# Minibinder variants against the bacterial ATP synthase epsilon chain

Target, the bacterial ATP synthase epsilon chain: MKTFRFTVITPMSIILDEEVGFLRAEDSTGSFGILPNHTEFITILTPSVVIYRIGEREGYLAVNGGIFRFASNAATLSTRIAVSGDSLDTLTGVINERFMSITEREKALYRSLKQMQQSFLKRIADIERESG

Starting binder: EDQQAIAEEFPTEEAREVAREVFSAVEAVEADPARANELEFDIDEVGDGLIALGFTEEELEIGGFLEAIEGMDDPQDTLYYLQLLTLDAFVQSQ

The predicted pose of the binder on its target:
Amino acid sequence: MKTFRFTVITPMSIILDEEVGFLRAEDSTGSFGILPNHTEFITILTPSVVIYRIGEREGYLAVNGGIFRFASNAATLSTRIAVSGDSLDTLTGVINERFMSITEREKALYRSLKQMQQSFLKRIADIERESG
Amino acid sequence: EDQQAIAEEFPTEEAREVAREVFSAVEAVEADPARANELEFDIDEVGDGLIALGFTEEELEIGGFLEAIEGMDDPQDTLYYLQLLTLDAFVQSQ
Repeated sequence: MKTFRFTVITPMSIILDEEVGFLRAEDSTGSFGILPNHTEFITILTPSVVIYRIGEREGYLAVNGGIFRFASNAATLSTRIAVSGDSLDTLTGVINERFMSITEREKALYRSLKQMQQSFLKRIADIERESG
Repeated sequence: EDQQAIAEEFPTEEAREVAREVFSAVEAVEADPARANELEFDIDEVGDGLIALGFTEEELEIGGFLEAIEGMDDPQDTLYYLQLLTLDAFVQSQ
């Protein structure tokens, strides 16, 4: 059975590092699925539940967004907040209660990420470098 | 884990400098959230920093990261976004 490595990182720690056969996640364009040897890409996840499969078992991870990359048959998700759980229903509640009701500031970030899908155009020529 | 130690593991001095700046700013804001109001982000410098960390121009375009950052009103949100991009770049450098 083909697999790929799935690693989830928060600023605090690596919270998942497993060989998985399948992963489903959500960005501003909607839900997408990843199988082994998928083409390389990078995207921004929305607050959502990531579903993955280890052998015959499904795993669920609620995230408040993050950077998702697939490259060299490996998936990496960098997120500030992730909550593991036993079922999609449980974690959908986490999304609705914790991530959607977070401060107005975080609502603005969520809105900005959604707007990116709608306003994505050709490359932006001017790029700012300062980060702190 | 110690983000400053992560910064030192980048393969180039340019990447290490960018990671140190991002992680140091995160530490300052976590210790005193009002410090976020002191942050200023020049989008050209952000782009150069992401390239220094190891992102390609194609990845920046496909991911839409600079457009997302330009749409952010709160410098704290921008900083945390850069923290995540820096962590992604770190994993790729391994």

All complexes here are modelled, and all binding outcomes are predicted from them rather than measured.

## 1. A68H+D88V

In the A68H+D88V variant, predicted recognition of the target is far poorer than in the parent sequence, here the starting binder. Binder D88, in helix 7, lies against target I67 and forms a salt bridge with target R69, while binder A68, in helix 6, only grazes target I44. The variant cannot be placed reliably on the target. Loss of the charge pair is a plausible cause, but this variant does not separate the edits.

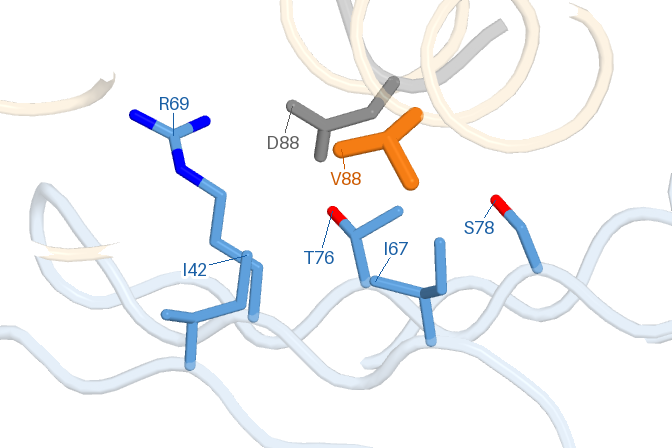
D88V, with the old side chain in gray, the new one in orange, and target I42, I67, R69, T76 and S78 in blue. The close-ups each come from a single predicted structure, whose polar contacts are dashed; the description keeps to bonds found in a majority of the models.

## 2. E1M

Variant E1M is predicted to be affinity-lowering. The binder's N-terminal glutamate brushes target P11 and M12, whereas methionine makes a backbone hydrogen bond with target S13. The binder shifts, gaining some contacts but losing those of its F65, Y81 and L84 with target I67, I44 and R80, respectively. The new contacts probably do not repay that lost packing.

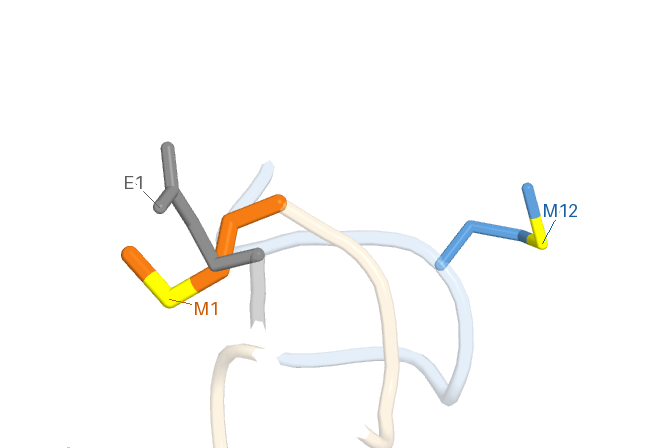
E1M beside target M12.

## 3. D88V

D88V, compared with the parent sequence, is predicted to reduce affinity sharply. No dependable binding mode emerges, so this edit is damaging even without A68H. Valine is close to aspartate in size but cannot pair with target R69, and its branched side chain is poorly suited to a helix. The missing charge is the likelier explanation.

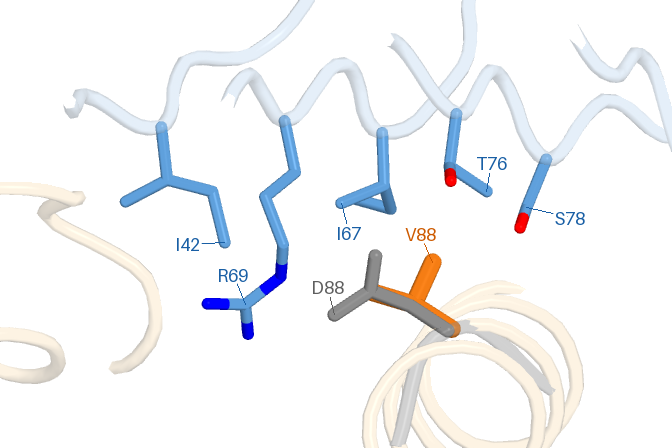
D88V laid onto the parent pose, among target I42, I67, R69, T76 and S78.

## 4. Q3H+L84S

In the Q3H+L84S variant, computed recognition is much poorer than in the parent sequence. Binder L84, in helix 7, rests on target S78, T79 and R80, while binder Q3, in helix 1, scarcely reaches target P11. The variant's placement is uncertain. A small, polar serine would leave the leucine's patch underfilled, although a contribution from Q3H cannot be excluded.

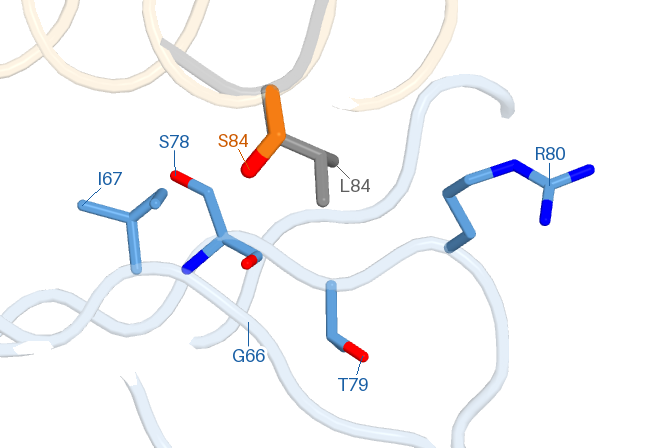
L84S laid onto the parent pose, with target G66, I67, S78, T79 and R80.

## 5. L84K

Variant L84K is predicted to be strongly affinity-lowering. It yields no trustworthy complex. Lysine has the length that serine lacks, but it would bring a positive charge into the packing site beside target R80. This suggests that binder position 84 needs nonpolar character as well as bulk.

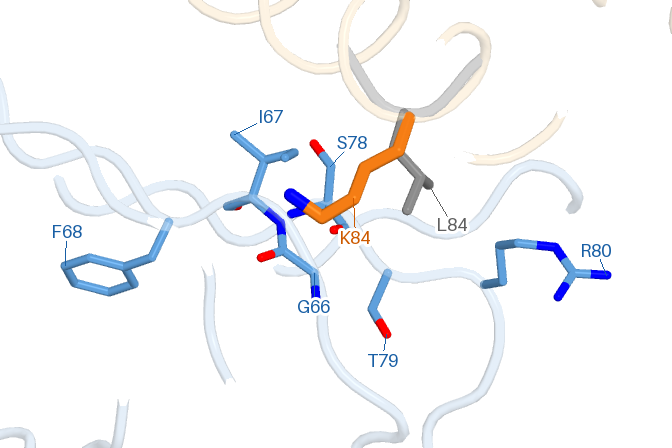
L84K laid onto the parent pose, near target I67, S78, T79 and R80.

## 6. E59K+L82F

E59K+L82F is predicted to reduce affinity relative to the parent sequence. Binder E59, in helix 5, forms a salt bridge with target R69, whereas lysine finds no lasting partner. Binder position 82, in helix 7, has no stable target contact as either leucine or phenylalanine. The pose moves, separating binder F65 from target I67 and binder Y81 from target I44. Charge reversal beside the arginine is a likely cause, though L82F could act indirectly through the binder's fold.

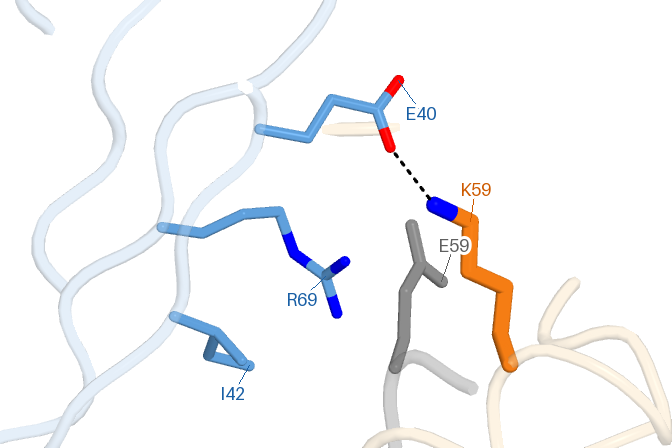
E59K with target E40, I42 and R69.

## 7. D77E+Q83E

In the D77E+Q83E variant, predicted recognition is improved over the parent sequence. Both edits lie in binder helix 7, and the pose shifts. D77 has no persistent target contact, but the longer E77 lies against target R111 and forms a salt bridge with it. Binder E83 keeps the glutamine's packing against target P11 and adds a salt bridge with target R80.

Either new charge pair, or both, could account for the gain. The two edits are carried forward in the new parent sequence.

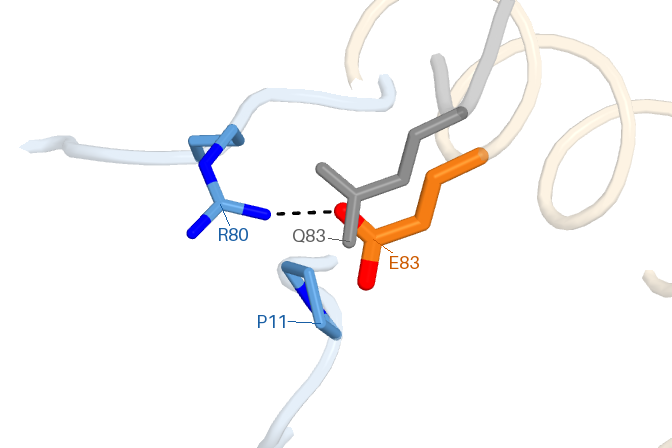
Q83E with target P11 and R80.

## 8. Y81A+Q92W

Variant Y81A+Q92W is computed to be strongly affinity-lowering. In helix 7, binder Y81 sits against target I44, whereas alanine only skims target S112 and M116. Binder W92 retains the glutamine's contact with target R69 and extends over target A71, A74 and T76, hydrogen bonding to the last.

The binder moves, and its F65 and D88 lose target I67 while its L84 loses target R80. Removing the ring at 81 may undermine the central packing, or the bulky tryptophan may displace it.

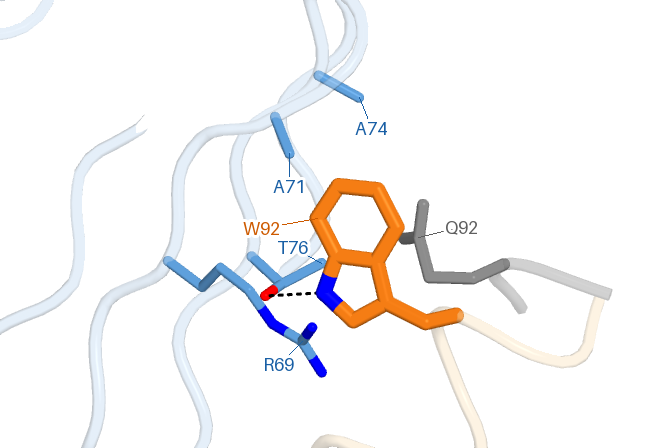
Q92W with target R69, A71, A74 and T76.

## 9. D74T+D88R

D74T+D88R, compared with the parent sequence, is expected to reduce affinity greatly. Both binder aspartates form salt bridges, D74 from a loop to target K107 and D88 to target R69. The variant has no well-defined bound position. Threonine cannot keep the first bridge, and arginine would replace the second with a like-charge pairing, so both edits may contribute.

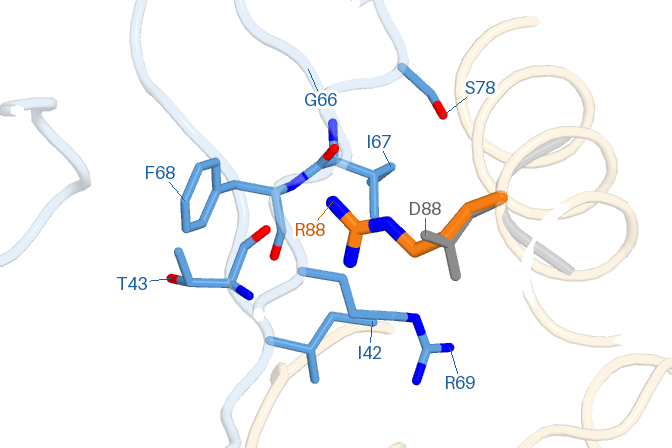
D88R laid onto the parent pose, near target I42, I67, R69 and S78.

## 10. G63K+E77G

In the G63K+E77G variant, modelled recognition is poorer than in the parent sequence. Binder G63, in helix 5, lightly touches target I42, T43 and I44, while lysine holds no contact. Glycine at binder position 77 gives up the packing and salt bridge with target R111, and binder F65 leaves target I67 as the pose changes. The lost bridge, a more flexible helix 7 or crowding at position 63 could each matter.

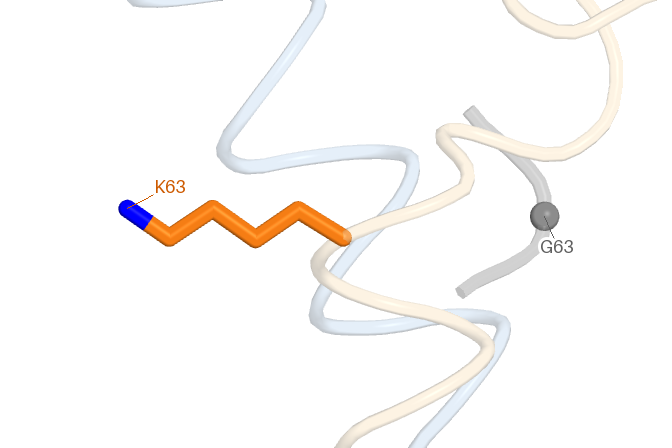
G63K, with the old binder laid onto the new pose and no target residue close enough to draw.

## 11. L87P+V91A

Variant L87P+V91A is predicted to be severely affinity-lowering. Binder L87 covers target P11, and binder V91, one turn further along helix 7, covers target T76. The variant settles into no convincing arrangement. Proline probably distorts the main binding helix, while alanine offers less nonpolar surface, and their separate costs are unknown.

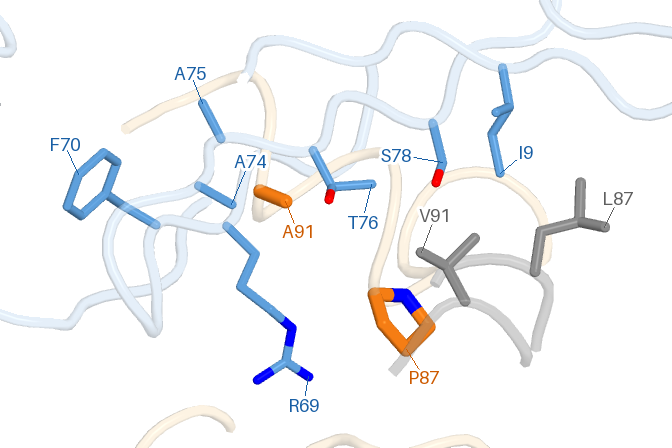
L87P+V91A laid onto the parent pose, near target I9, R69, T76 and S78.

## 12. Y81F

Y81F, compared with the parent sequence, is predicted to enhance affinity greatly. In the parent, this helix 7 tyrosine contacts target I44. Phenylalanine contacts both target I44 and I67, recovering a contact that the tyrosine has in the starting binder.

The edit removes only a hydroxyl. Burying a polar group without a hydrogen-bond partner is costly, so the plain ring probably suits the two isoleucines better. Y81F joins D77E and Q83E in the parent sequence.

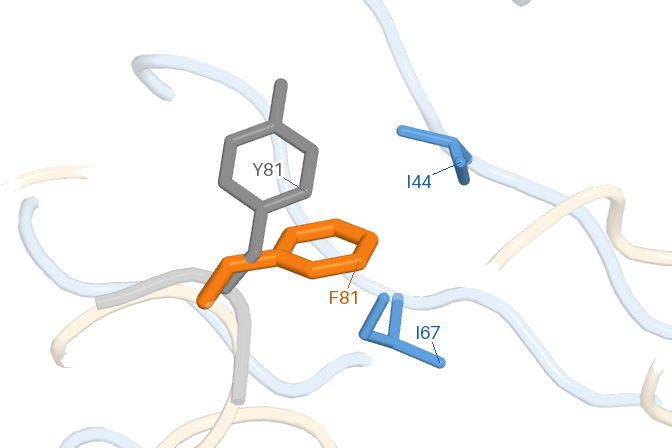
Y81F with target I44 and I67.

## 13. L85W

In the L85W variant, predicted recognition is far poorer than in the parent sequence. Both side chains reach target I67 from helix 7, but with tryptophan the binder repositions. Its F55 and E59 lose target I42, and its F65 loses target I67, while contacts appear with target R105, M116 and R123. The indole seems too large to fit without disturbing neighbouring packing.

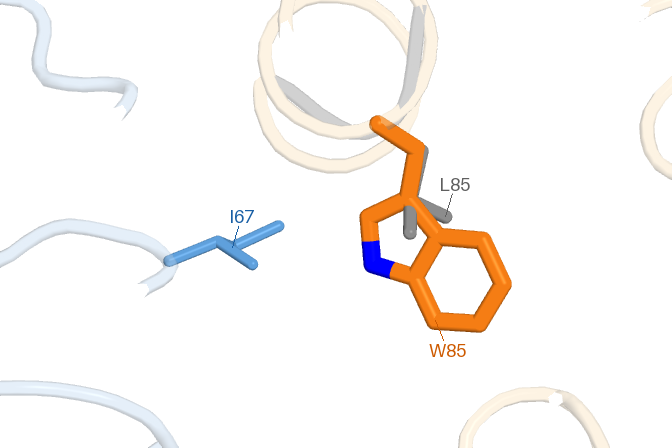
L85W beside target I67, with the old binder laid onto the new pose.

## 14. E1M

Variant E1M is predicted to be roughly affinity-preserving on the current parent sequence. Binder E1 contacts target M12, while methionine spreads across target I9, P11, M12 and S13 and makes a backbone hydrogen bond with M12. The contacts do not explain why this brings no gain. The same edit is unfavourable in variant 2, so its effect appears to depend on background. It is not carried forward.

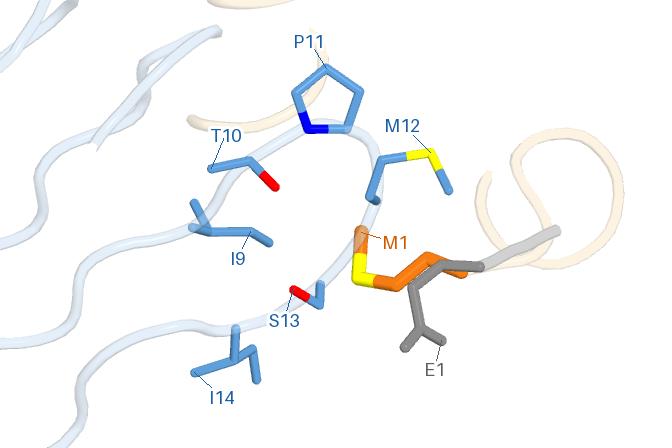
E1M beside target I9 through I14, with the old binder laid onto the new pose.

## 15. E1M+D88V

E1M+D88V is predicted to reduce affinity steeply relative to the parent sequence. In the parent, binder E1 touches target M12, while binder D88 lies against target I67 and R69, forms the R69 salt bridge, and shares a backbone hydrogen bond with target S78. No reliable complex is obtained. Since E1M alone is about neutral here, D88V is the probable cause.

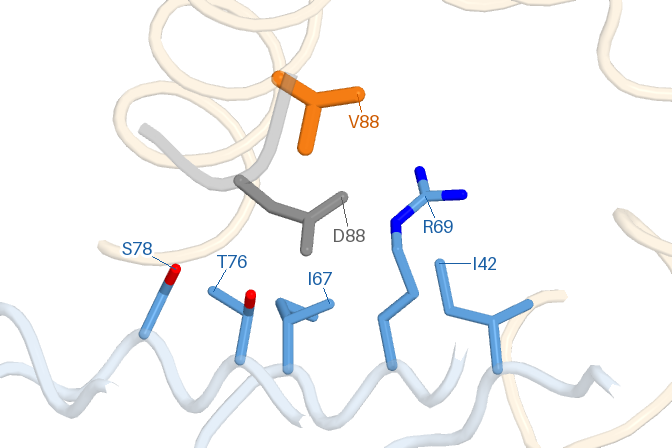
D88V superposed on the parent pose, with target I42, I67, R69, T76 and S78.

## 16. F65I

In the F65I variant, computed recognition is poorer than in the parent sequence. Binder F65, in helix 6, spans target I42, I44 and I67, but isoleucine reaches only I42. The pose adjusts, with binder E59 losing target I42 and binder Q92 gaining a hydrogen bond to target T76. Hydrophobicity alone appears insufficient without the ring's breadth.

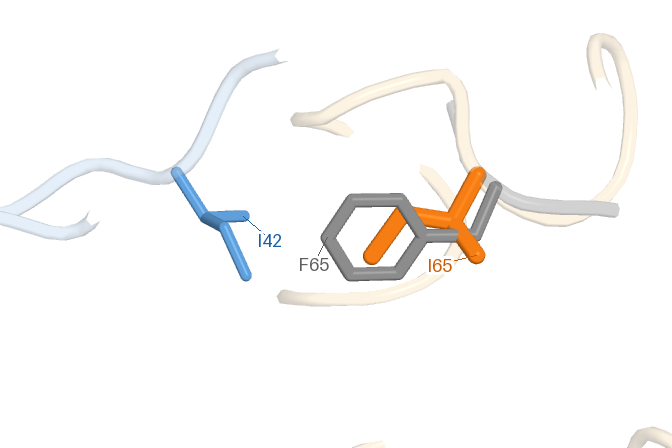
F65I beside target I42, with the old binder laid onto the new pose.

## 17. D88V

Variant D88V is predicted to be strongly affinity-lowering on the current parent sequence. As in variant 3, it has no credible docked position. The three retained edits do not compensate for replacing this aspartate, which supports a central role for its polar contacts with target R69 and S78.

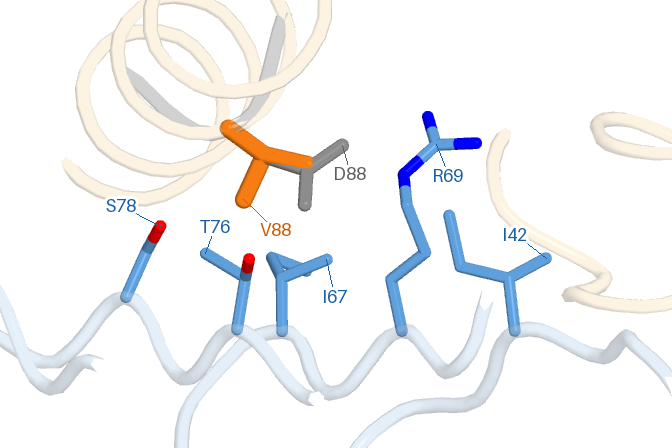
D88V overlaid on the parent pose, near target I42, I67, R69, T76 and S78.

## 18. E83K+Q92D

E83K+Q92D, compared with the parent sequence, is predicted to reduce affinity greatly. In helix 7, binder E83 contacts target P11 and pairs with target R80, while binder Q92 leans on target R69. The variant's binding geometry is unresolved. Lysine would probably repel target R80, and the shorter aspartate may lose the glutamine's packing, but neither edit is tested alone.

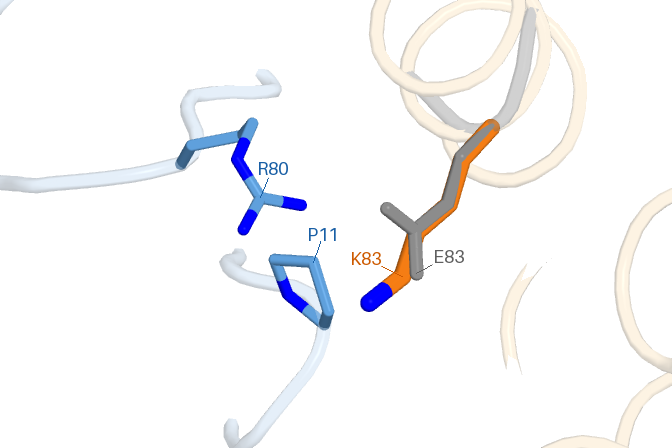
E83K laid onto the parent pose, with target P11 and R80.

## Final design and target preferences

The best design overall carries D77E+Y81F+Q83E: EDQQAIAEEFPTEEAREVAREVFSAVEAVEADPARANELEFDIDEVGDGLIALGFTEEELEIGGFLEAIEGMDDPQETLYFLELLTLDAFVQSQ

Its interface is modelled with confidence, and its predicted binding is far better than that of the starting binder.

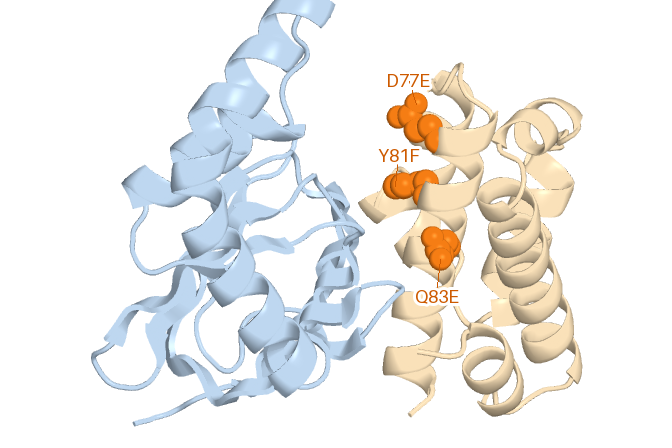
The whole final complex, with the target in pale blue, the binder in pale orange, and the side chains changed by D77E+Y81F+Q83E as orange spheres.

The predictions favor an interface carried by binder helix 7, supported by binder F65 and E59. The nonpolar patch of target I42, I44 and I67 is best served by phenylalanines at binder positions 65 and 81, with leucine at 85. Binder L84 supplies nonpolar bulk against target S78 to R80, and binder L87 and V91 extend the packing to target P11, I9 and T76.

Around this packing, the predictions favor acidic side chains facing the target's arginines. Binder D88 opposite target R69 has the clearest support. The evidence for binder E59 opposite target R69 and binder E83 opposite target R80 comes from paired edits. Binder E77 is less certain, as its bridge to target R111 is not among the final design's steady contacts.

The predictions disfavor removing the acid at binder position 88, placing positive charges near target R69 or R80, shrinking the aromatic side chains, enlarging binder L85 to tryptophan and, probably, putting proline in helix 7. Extra contacts at the binder's ends bring no predicted gain in these variants.